A minibinder against a putative tRNA methyltransferase

The binder covered a largely helical surface, bordered by loops, on a putative tRNA (cytidine(34)-2'-O)-methyltransferase from unclassified Elusimicrobiota. The binder itself was a 63-residue chain with two helices. All structures were predicted, and every binding outcome was computed from their interfaces rather than measured.

Target sequence, possibly one domain of the protein: MLKVALIRPEIPGNTGNVGRTCSAVGAELHLIGPLGFELSESRLRRAGLDYWKRLSPRVYESLDRFLAVLPEDAPLLAFSSEGEKTHWEASYREDSWLVFGGESGGLPAELRARWRDRLYRVPMVADTRSLNLSAAAAVVIYEAQRVLGGSSRRDNGPARS

Starting binder: GLEESKRELFRLVREFERVFQAGEEGLGEEEFDRQYARVARKYTAFARRYEAMMARERARRAQ

Folding the sequences together gives this model.
């Protein structure tokens, strides 16, 4: 099961929209604090309280708490505008962590350095300032689903090609 | 080629943004689900075409 992690998300509407995508594909949502909003915020559940309750996001008080439970060999992919490789080049696995930063600062610099060999970006065109977190996450999550859920025996699978 | 793929990807990112914004502005749940699903299908179709292109590129690099 894919695991989507948002590190220090700030805008409740974006987190709610990421949650909607997670619910649609059956991914887990993990929220690493401090958050920029209260978990009671109605904008998190604007699309329905029932889906949010079933999603049951896991909340970590801090980055250190999250890193303490993260296995050393976890199949982890991190996403940042500073990634040299595109999200298309990532090796998605069924149990992958897909990690995103918050809206203002993205991934902390320490994590970008720690995970530099697994750091990817969604490509942008020249006149783009930045990508909305929820839209970037949706693109990445659906790319992972394309690779894993609908095409495990497709021409670009693990078979040599 | 690759630059066209980046432009198409960006258009899909913008489509997701518009659907999410409409949801925040009060678009009904049923209509939101339809628009969301349509964009998700468009991404999936695009991603298959991109993967085919990358498979050809990978084979060419093996020379």
């Amino acid at each position: 099961m894919l695991k989507v992690a948002l590190i220090r998300p700030e805008i409740p509407g974006n987190t709610g929209n990421v949650g909607r995508t997670c619910s649609a594909v059956g991914a887990e949502l993990h929220l690493i604090g401090p958050l920029g909003f209260e978990l009671s915020e109605s904008r998190l559940r604007r699309a329905g309280l029932d889906y949010w309750k079933r999603l049951s996001p896991r909340v970590y008080e801090s980055l250190d708490r999250f890193l303490a439970v993260l296995p050393e060999d976890a199949p982890l992919l991190a996403f940042s505008s500073e990634g040299e490789k595109t999200h298309w080049e990532a090796s998605y696995r069924e149990d992958s962590w897909l990690v995103f930063g918050g809206e203002s600062g993205g991934l902390p610099a320490e994590l970008r350095a720690r995970w530099r060999d697994r750091l990817y970006r969604v490509p942008m065109v020249a006149d783009t300032r930045s990508l909305n977190l929820s839209a970037a996450a949706a693109v990445v999550i659906y790319e992972a689903q394309r690779v894993l859920g609908g095409s495990s025996r497709r021409d670009n699978g693990p078979a040599r090609s | 080629g690759l630059e066209e793929s980046k432009r198409e990807l960006f258009r899909l990112v913008r489509e997701f943004e518009r659907v999410f914004q409409a949801g925040e502005e009060g678009l009904g749940e049923e209509e939101f689900d339809r628009q969301y699903a349509r964009v998700a299908r468009k991404y999936t179709a695009f991603a298959r075409r991109y993967e085919a292109m990358m498979a050809r590129e990978r084979a060419r690099r093996a020379q």

In the starting model, the binder's first helix laid Leu9, Phe16 and Phe20 along a target surface running from Trp88 past Val139 to Asn17. The second helix faced the target's Arg20, Tyr142, Arg146 and Trp88. Each step changed the running best and was compared with it.

Step 1 made the change Y50V, and predicted affinity came out about level. The binder's Tyr50, on the second helix, had rested against the target's Trp88. Valine kept that contact and the binder's Met54 joined it, so a large ring seemed unnecessary here. The starting design remained the running best.

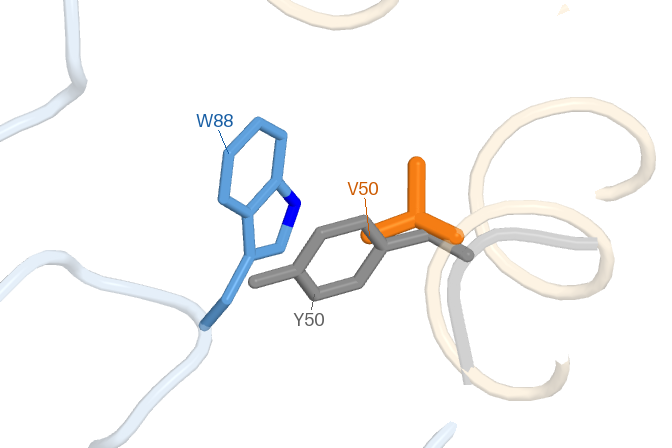
Y50V beside the target's Trp88, with the old side chain gray, the new one orange and target residues blue, as in all close-ups. In every panel, a dashed line is a polar contact in that particular model; a bond that most other predictions lack is treated as absent in the text.

In step 2, the binder carrying F16W and E51D showed a large loss of predicted affinity. It could not be placed reliably on the target. Its Phe16 had fitted among the target's Ala135, Ala138, Val139 and Tyr142, while its Glu51 formed a salt bridge with Arg146. Tryptophan may have been too bulky, or aspartate too short.

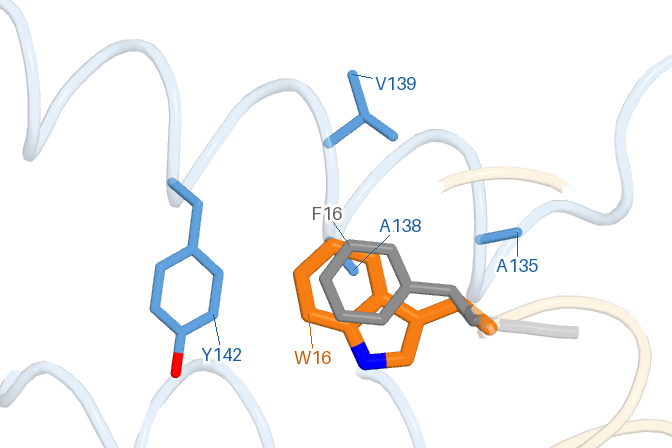
F16W with the target's Ala135, Ala138, Val139 and Tyr142.

Step 3 paired A47G with Y50V and was predicted to win on binding. The binder's Ala47 had pressed against the target's Arg146, whereas glycine only grazed Arg146 and Glu143. Val50 again met Trp88. Since Y50V alone had tied, the gain probably depended on A47G, perhaps because removing a methyl group let the helix settle. Both changes were carried forward.

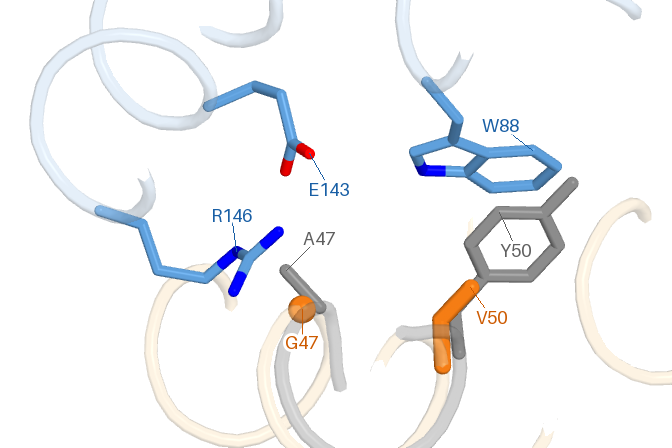
A47G and Y50V with the target's Trp88, Glu143 and Arg146.

In step 4, F20W and L27Q sharply reduced predicted binding. No dependable binding mode emerged. The binder's Phe20 had nestled against the target's Asn17, Ser134 and Ala138, while Leu27, in the binder's loop, only brushed the target's Arg46. Crowding by tryptophan seemed the likelier cause, though the changes were not tested separately.

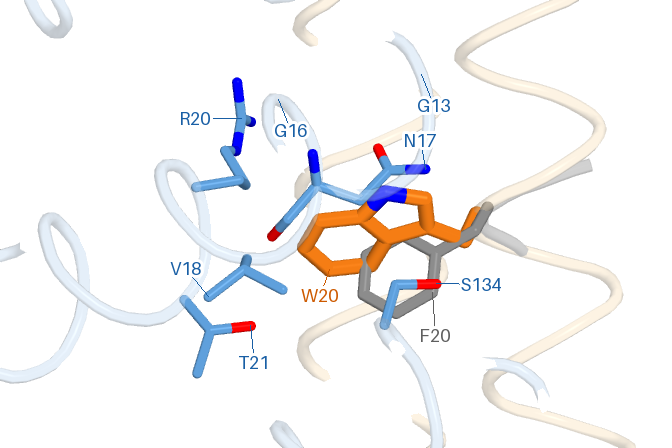
F20W overlaid on the earlier pose, near the target's Gly13, Asn17, Thr21 and Ser134.

Step 5, with Y36D and A40V, gave a large loss in predicted affinity. Its placement on the target was uncertain. The binder's Tyr36 had supplied both packing and hydrogen bonds to the target's Thr21 and Tyr142, a role that a short, charged aspartate was unlikely to fill. Valine may also have crowded Tyr142 where the binder's Ala40 had fitted.

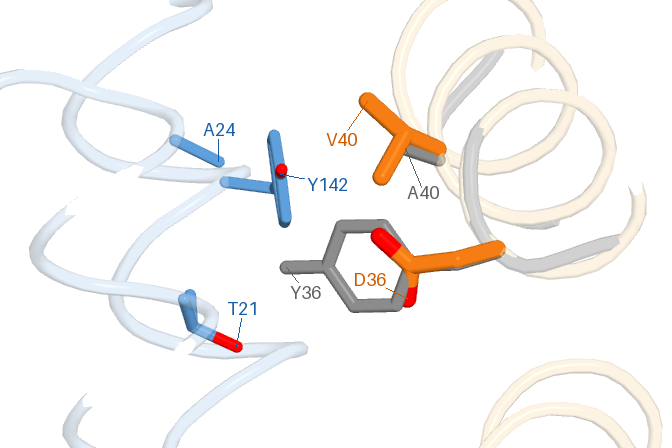
Y36D and A40V overlaid on the earlier pose, with the target's Thr21, Ala24 and Tyr142.

Step 6 combined E17R and F20I, and predicted affinity fell steeply. The model gave no trustworthy complex. The binder's Glu17 had lain against the target's Asn132 and Ala135. Arginine there may have been repelled by the target's nearby Arg129, or branched isoleucine may have filled the space of the flat Phe20 ring poorly.

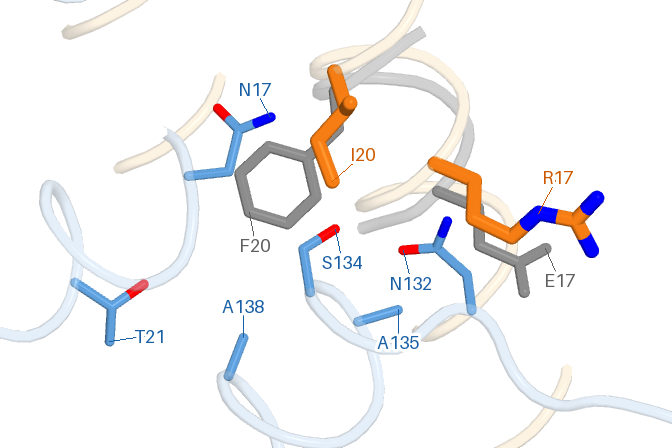
E17R and F20I with the target's Asn17, Asn132, Ser134, Ala135 and Ala138.

In step 7, the binder carrying G26E and E51M showed much weaker predicted binding. Position 26, in the binder's loop, stayed clear of the target with either residue. Met51 touched the target's Trp88 and Arg146 but could not keep the salt bridge, and the binder's Glu24 lost its hydrogen bond to the target's Asn17. Losing the charge pair was a plausible cause, as was replacing a flexible loop glycine.

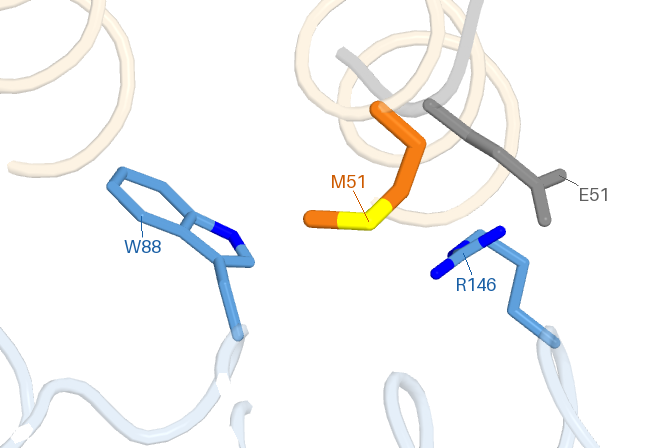
E51M with the target's Trp88 and Arg146.

Against the running best, K6M in step 8 was predicted to lose heavily on binding. Methionine lay against the target's Pro123, just as the lysine had on the binder's first helix. Elsewhere, the binder's Glu29 came close to the target's like-charged Asp50 and some packing loosened, but the contacts did not clearly explain so large a drop.

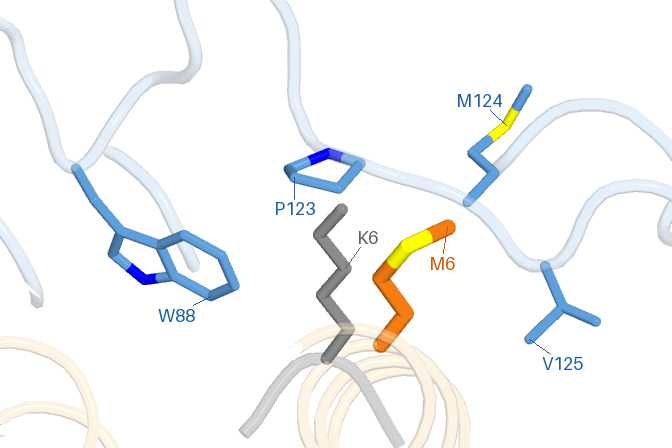
K6M with the target's Trp88, Pro123, Met124 and Val125.

In step 9, L9M and E29K left predicted binding about the same. The binder's Met9 kept leucine's contacts with the target's Trp88, Val122 and Val139, and traded His87 and Pro123 for Met124. Lys29 gave up glutamate's contact with the target's Ala47. Another flexible hydrophobic side chain apparently served at position 9, but neither change was kept.

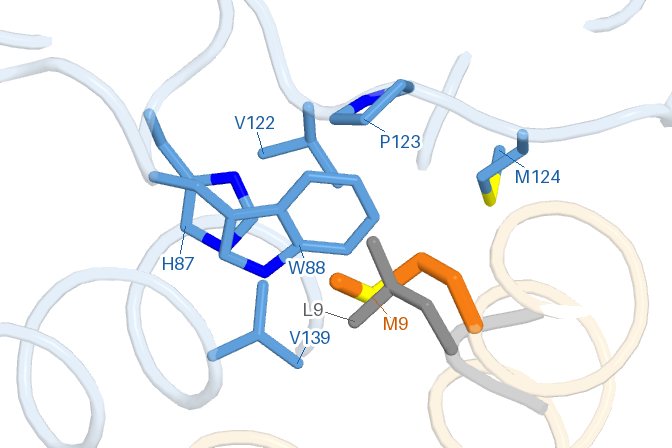
L9M with the target's His87, Trp88, Val122, Pro123, Met124 and Val139.

Step 10, the F46R variant, gave a large loss in predicted affinity. The binder's Phe46 had leaned on the target's Trp88, whereas arginine found no lasting partner. The binder shifted, and its Lys6 and Leu9 came away from the target's Pro123. A charge probably suited this hydrophobic spot poorly.

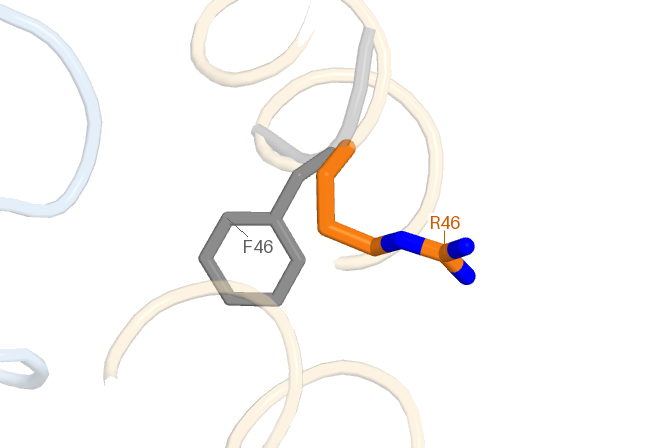
F46R with the old binder overlaid on the new pose, and no target residue close enough to draw.

Step 11 introduced E29I, and predicted affinity stayed roughly flat. The binder's Glu29, early in the second helix, had touched the target's Ala47, which isoleucine only skimmed. Neither the charge nor that contact appeared to matter much.

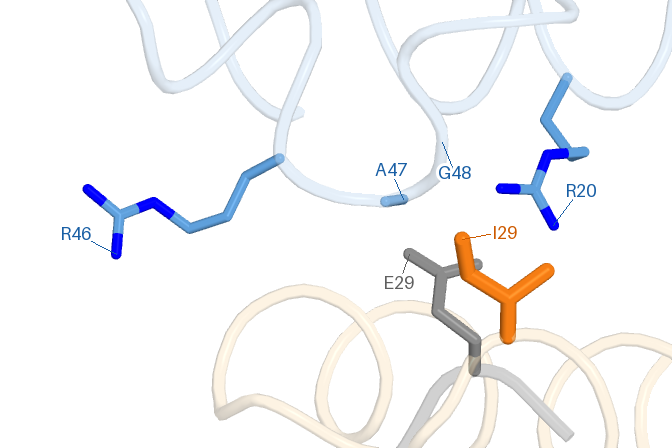
E29I with the target's Arg20, Arg46, Ala47 and Gly48.

In step 12, the binder carrying E29V and F32L showed little change in predicted affinity. Val29 met the target's Leu49 instead of Ala47. Leu32 lay along the target's Arg20 as phenylalanine had, and the binder's Tyr36 also reached that arginine. An aliphatic side chain seemed adequate there.

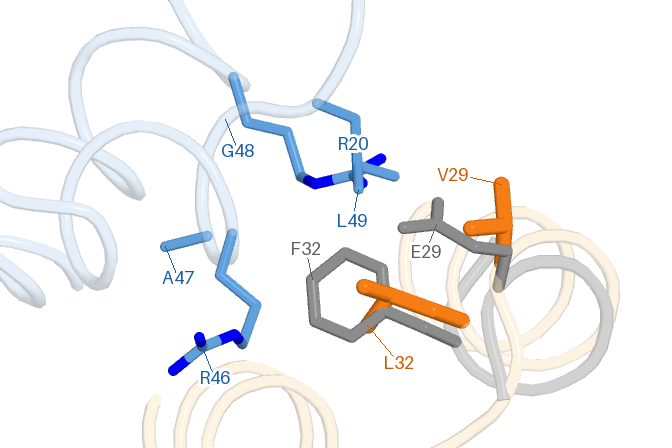
E29V and F32L with the target's Arg20, Ala47 and Leu49.

Step 13, with F10Y and E29T, was predicted to tie on binding. The binder's Phe10 had only brushed the target's Thr128, while tyrosine settled against Met124. Thr29 made just glancing contact with the target's Ala47. Small rearrangements at these edges apparently counted for little, and the step 3 design remained the running best.

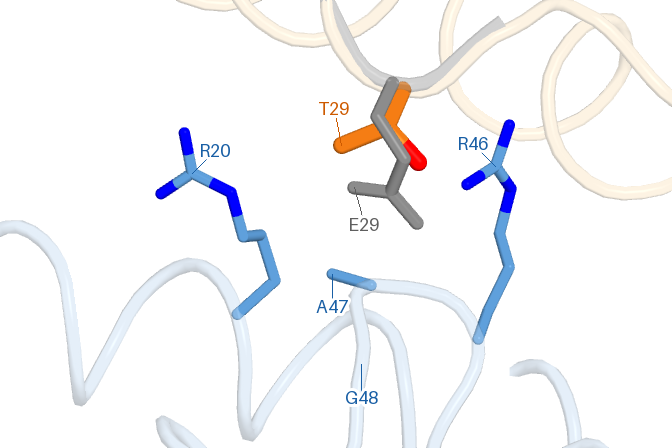
E29T with the target's Arg20, Arg46, Ala47 and Gly48.

In step 14, F20H and L27F greatly reduced predicted binding. The binder's position could not be modelled with confidence. Histidine put a smaller, polar ring where Phe20 had met the target's Asn17, Ser134 and Ala138, and Phe27 added bulk to the binder's loop. Every replacement of Phe20 had now accompanied a large loss, suggesting a close fit, although each came with a second change.

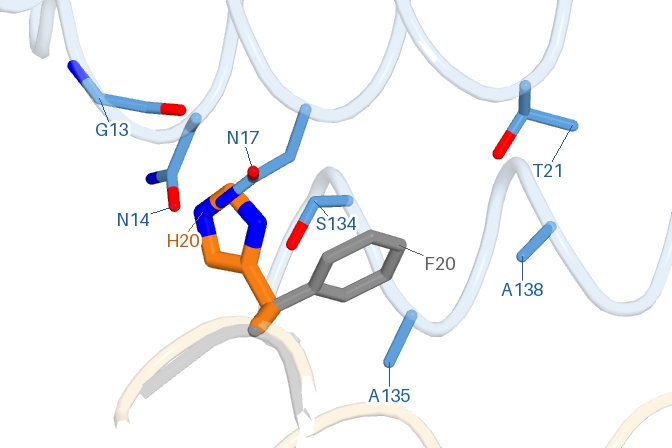
F20H overlaid on the earlier pose, with the target's Asn17, Ser134, Ala135 and Ala138.

Step 15, the F46L variant, gave a gain in predicted affinity and became the running best. The binder's leucine touched the target's Trp88 more lightly than phenylalanine had, so added contact did not explain the gain. Together with F46R, this suggested that the position preferred a hydrophobic side chain, with a smaller one perhaps fitting more easily.

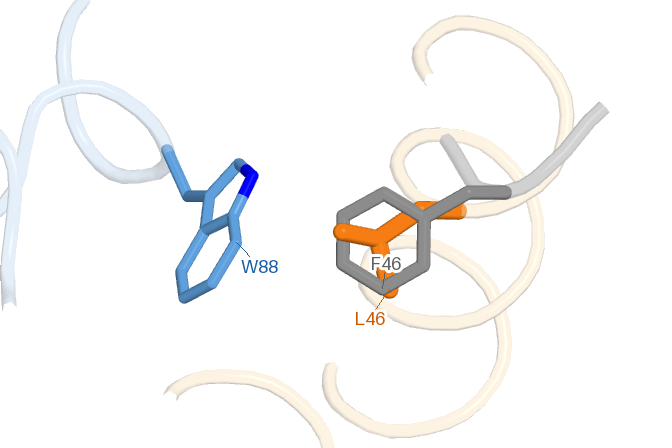
F46L beside the target's Trp88.

Step 16 made the change E3D, and predicted affinity held about steady. Near the start of the binder's first helix, neither acid engaged the target consistently, so shortening the side chain probably had little to disturb.

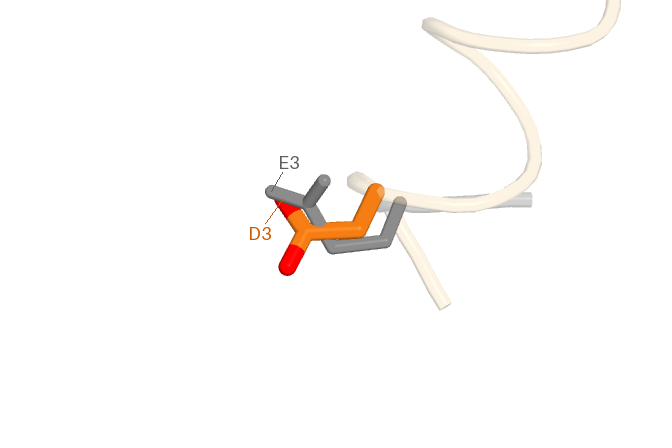
E3D, with no target residue close enough to draw.

In step 17, the binder carrying E3I showed essentially unchanged predicted affinity. Isoleucine just reached the target's Val125, where glutamate had had no partner. So faint a hydrophobic contact seemed to add nothing.

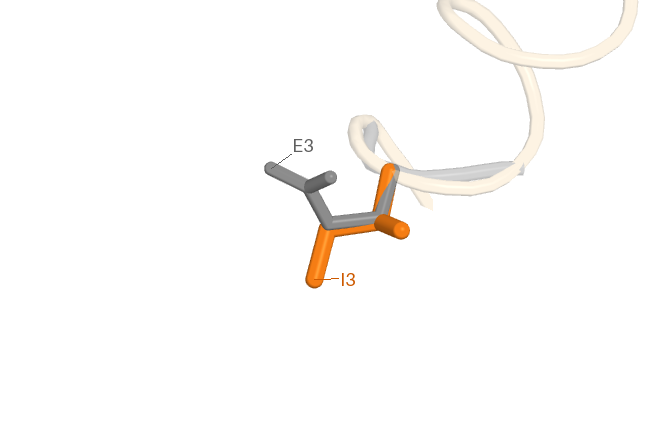
E3I, with no target residue near enough to appear.

Against the running best, E17L in step 18 was a predicted tie on binding. The binder's leucine met the target's Asn132 and Ala135 as glutamate had, suggesting that this contact needed no negative charge. The binder's Arg14 moved away from the target's like-charged Arg129, but its Phe16 lost touch with Ala135. The change was not kept.

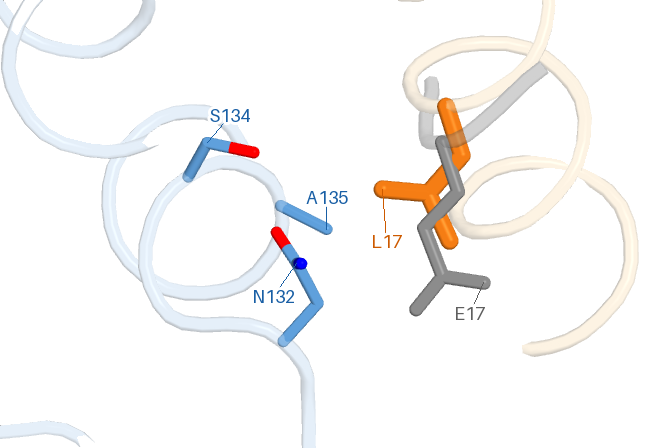
E17L with the target's Asn132, Ser134 and Ala135.

In step 19, K6M and A40W sharply reduced predicted binding. No reliable complex was found. The binder's Lys6 had sat against the target's Pro123, near the like-charged Arg121, and K6M alone had already fared badly in an earlier design. Tryptophan may also have been too large for the space between the binder's position 40 and the target's Tyr142.

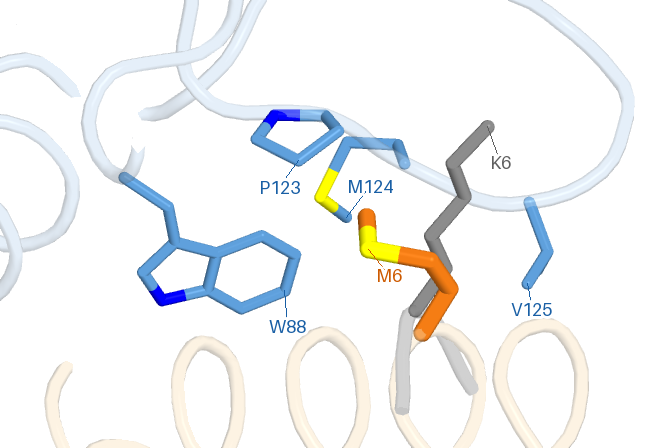
K6M overlaid on the earlier pose, with the target's Trp88, Pro123, Met124 and Val125.

The best design overall came from step 15 and carried F46L, A47G and Y50V, each a smaller residue on the second helix. It was predicted to bind far better than the start, with a confidently modelled interface.

Final binder: GLEESKRELFRLVREFERVFQAGEEGLGEEEFDRQYARVARKYTALGRRVEAMMARERARRAQ

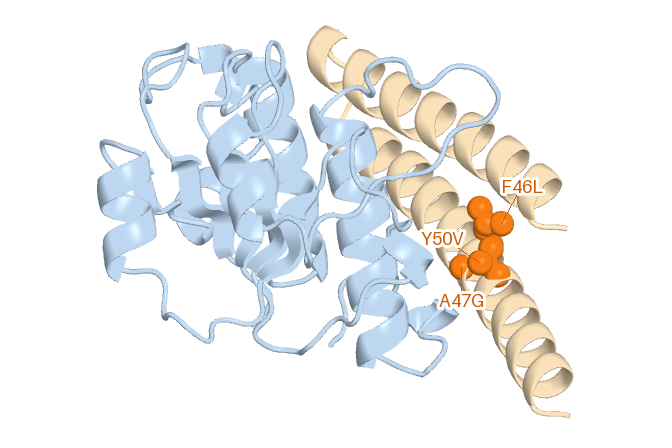
The final complex, with the target pale blue, the binder pale orange and the side chains that differ from the start as orange spheres.

On the binder's first helix, the predictions favored Lys6 beside the target's Pro123, a hydrophobic residue at position 9 by Trp88 and Val139, and phenylalanines at 16 and 20 around Ala138. On the second, they favored Tyr36 bonding to the target's Thr21 and Tyr142, a small Ala40 against Tyr142, and Glu51 paired with Arg146. Support for positions 16, 20, 36, 40 and 51 came only from paired changes. The binder's Tyr43, hydrogen-bonded to the target's His87, Trp88 and Glu143, looked central but was never varied.

Near the target's Trp88 and Arg146, the predictions favored modest size: leucine at binder position 46 and glycine at 47, with valine sufficient at 50. Binder positions 3 and 29 tolerated varied chemistry, and 17 and 32 accepted leucine. The predictions argued against arginine at 46 and methionine at 6 and, less directly, against added bulk at 16 or 40, replacing Phe20 or Tyr36, and giving up the salt bridge to the target's Arg146.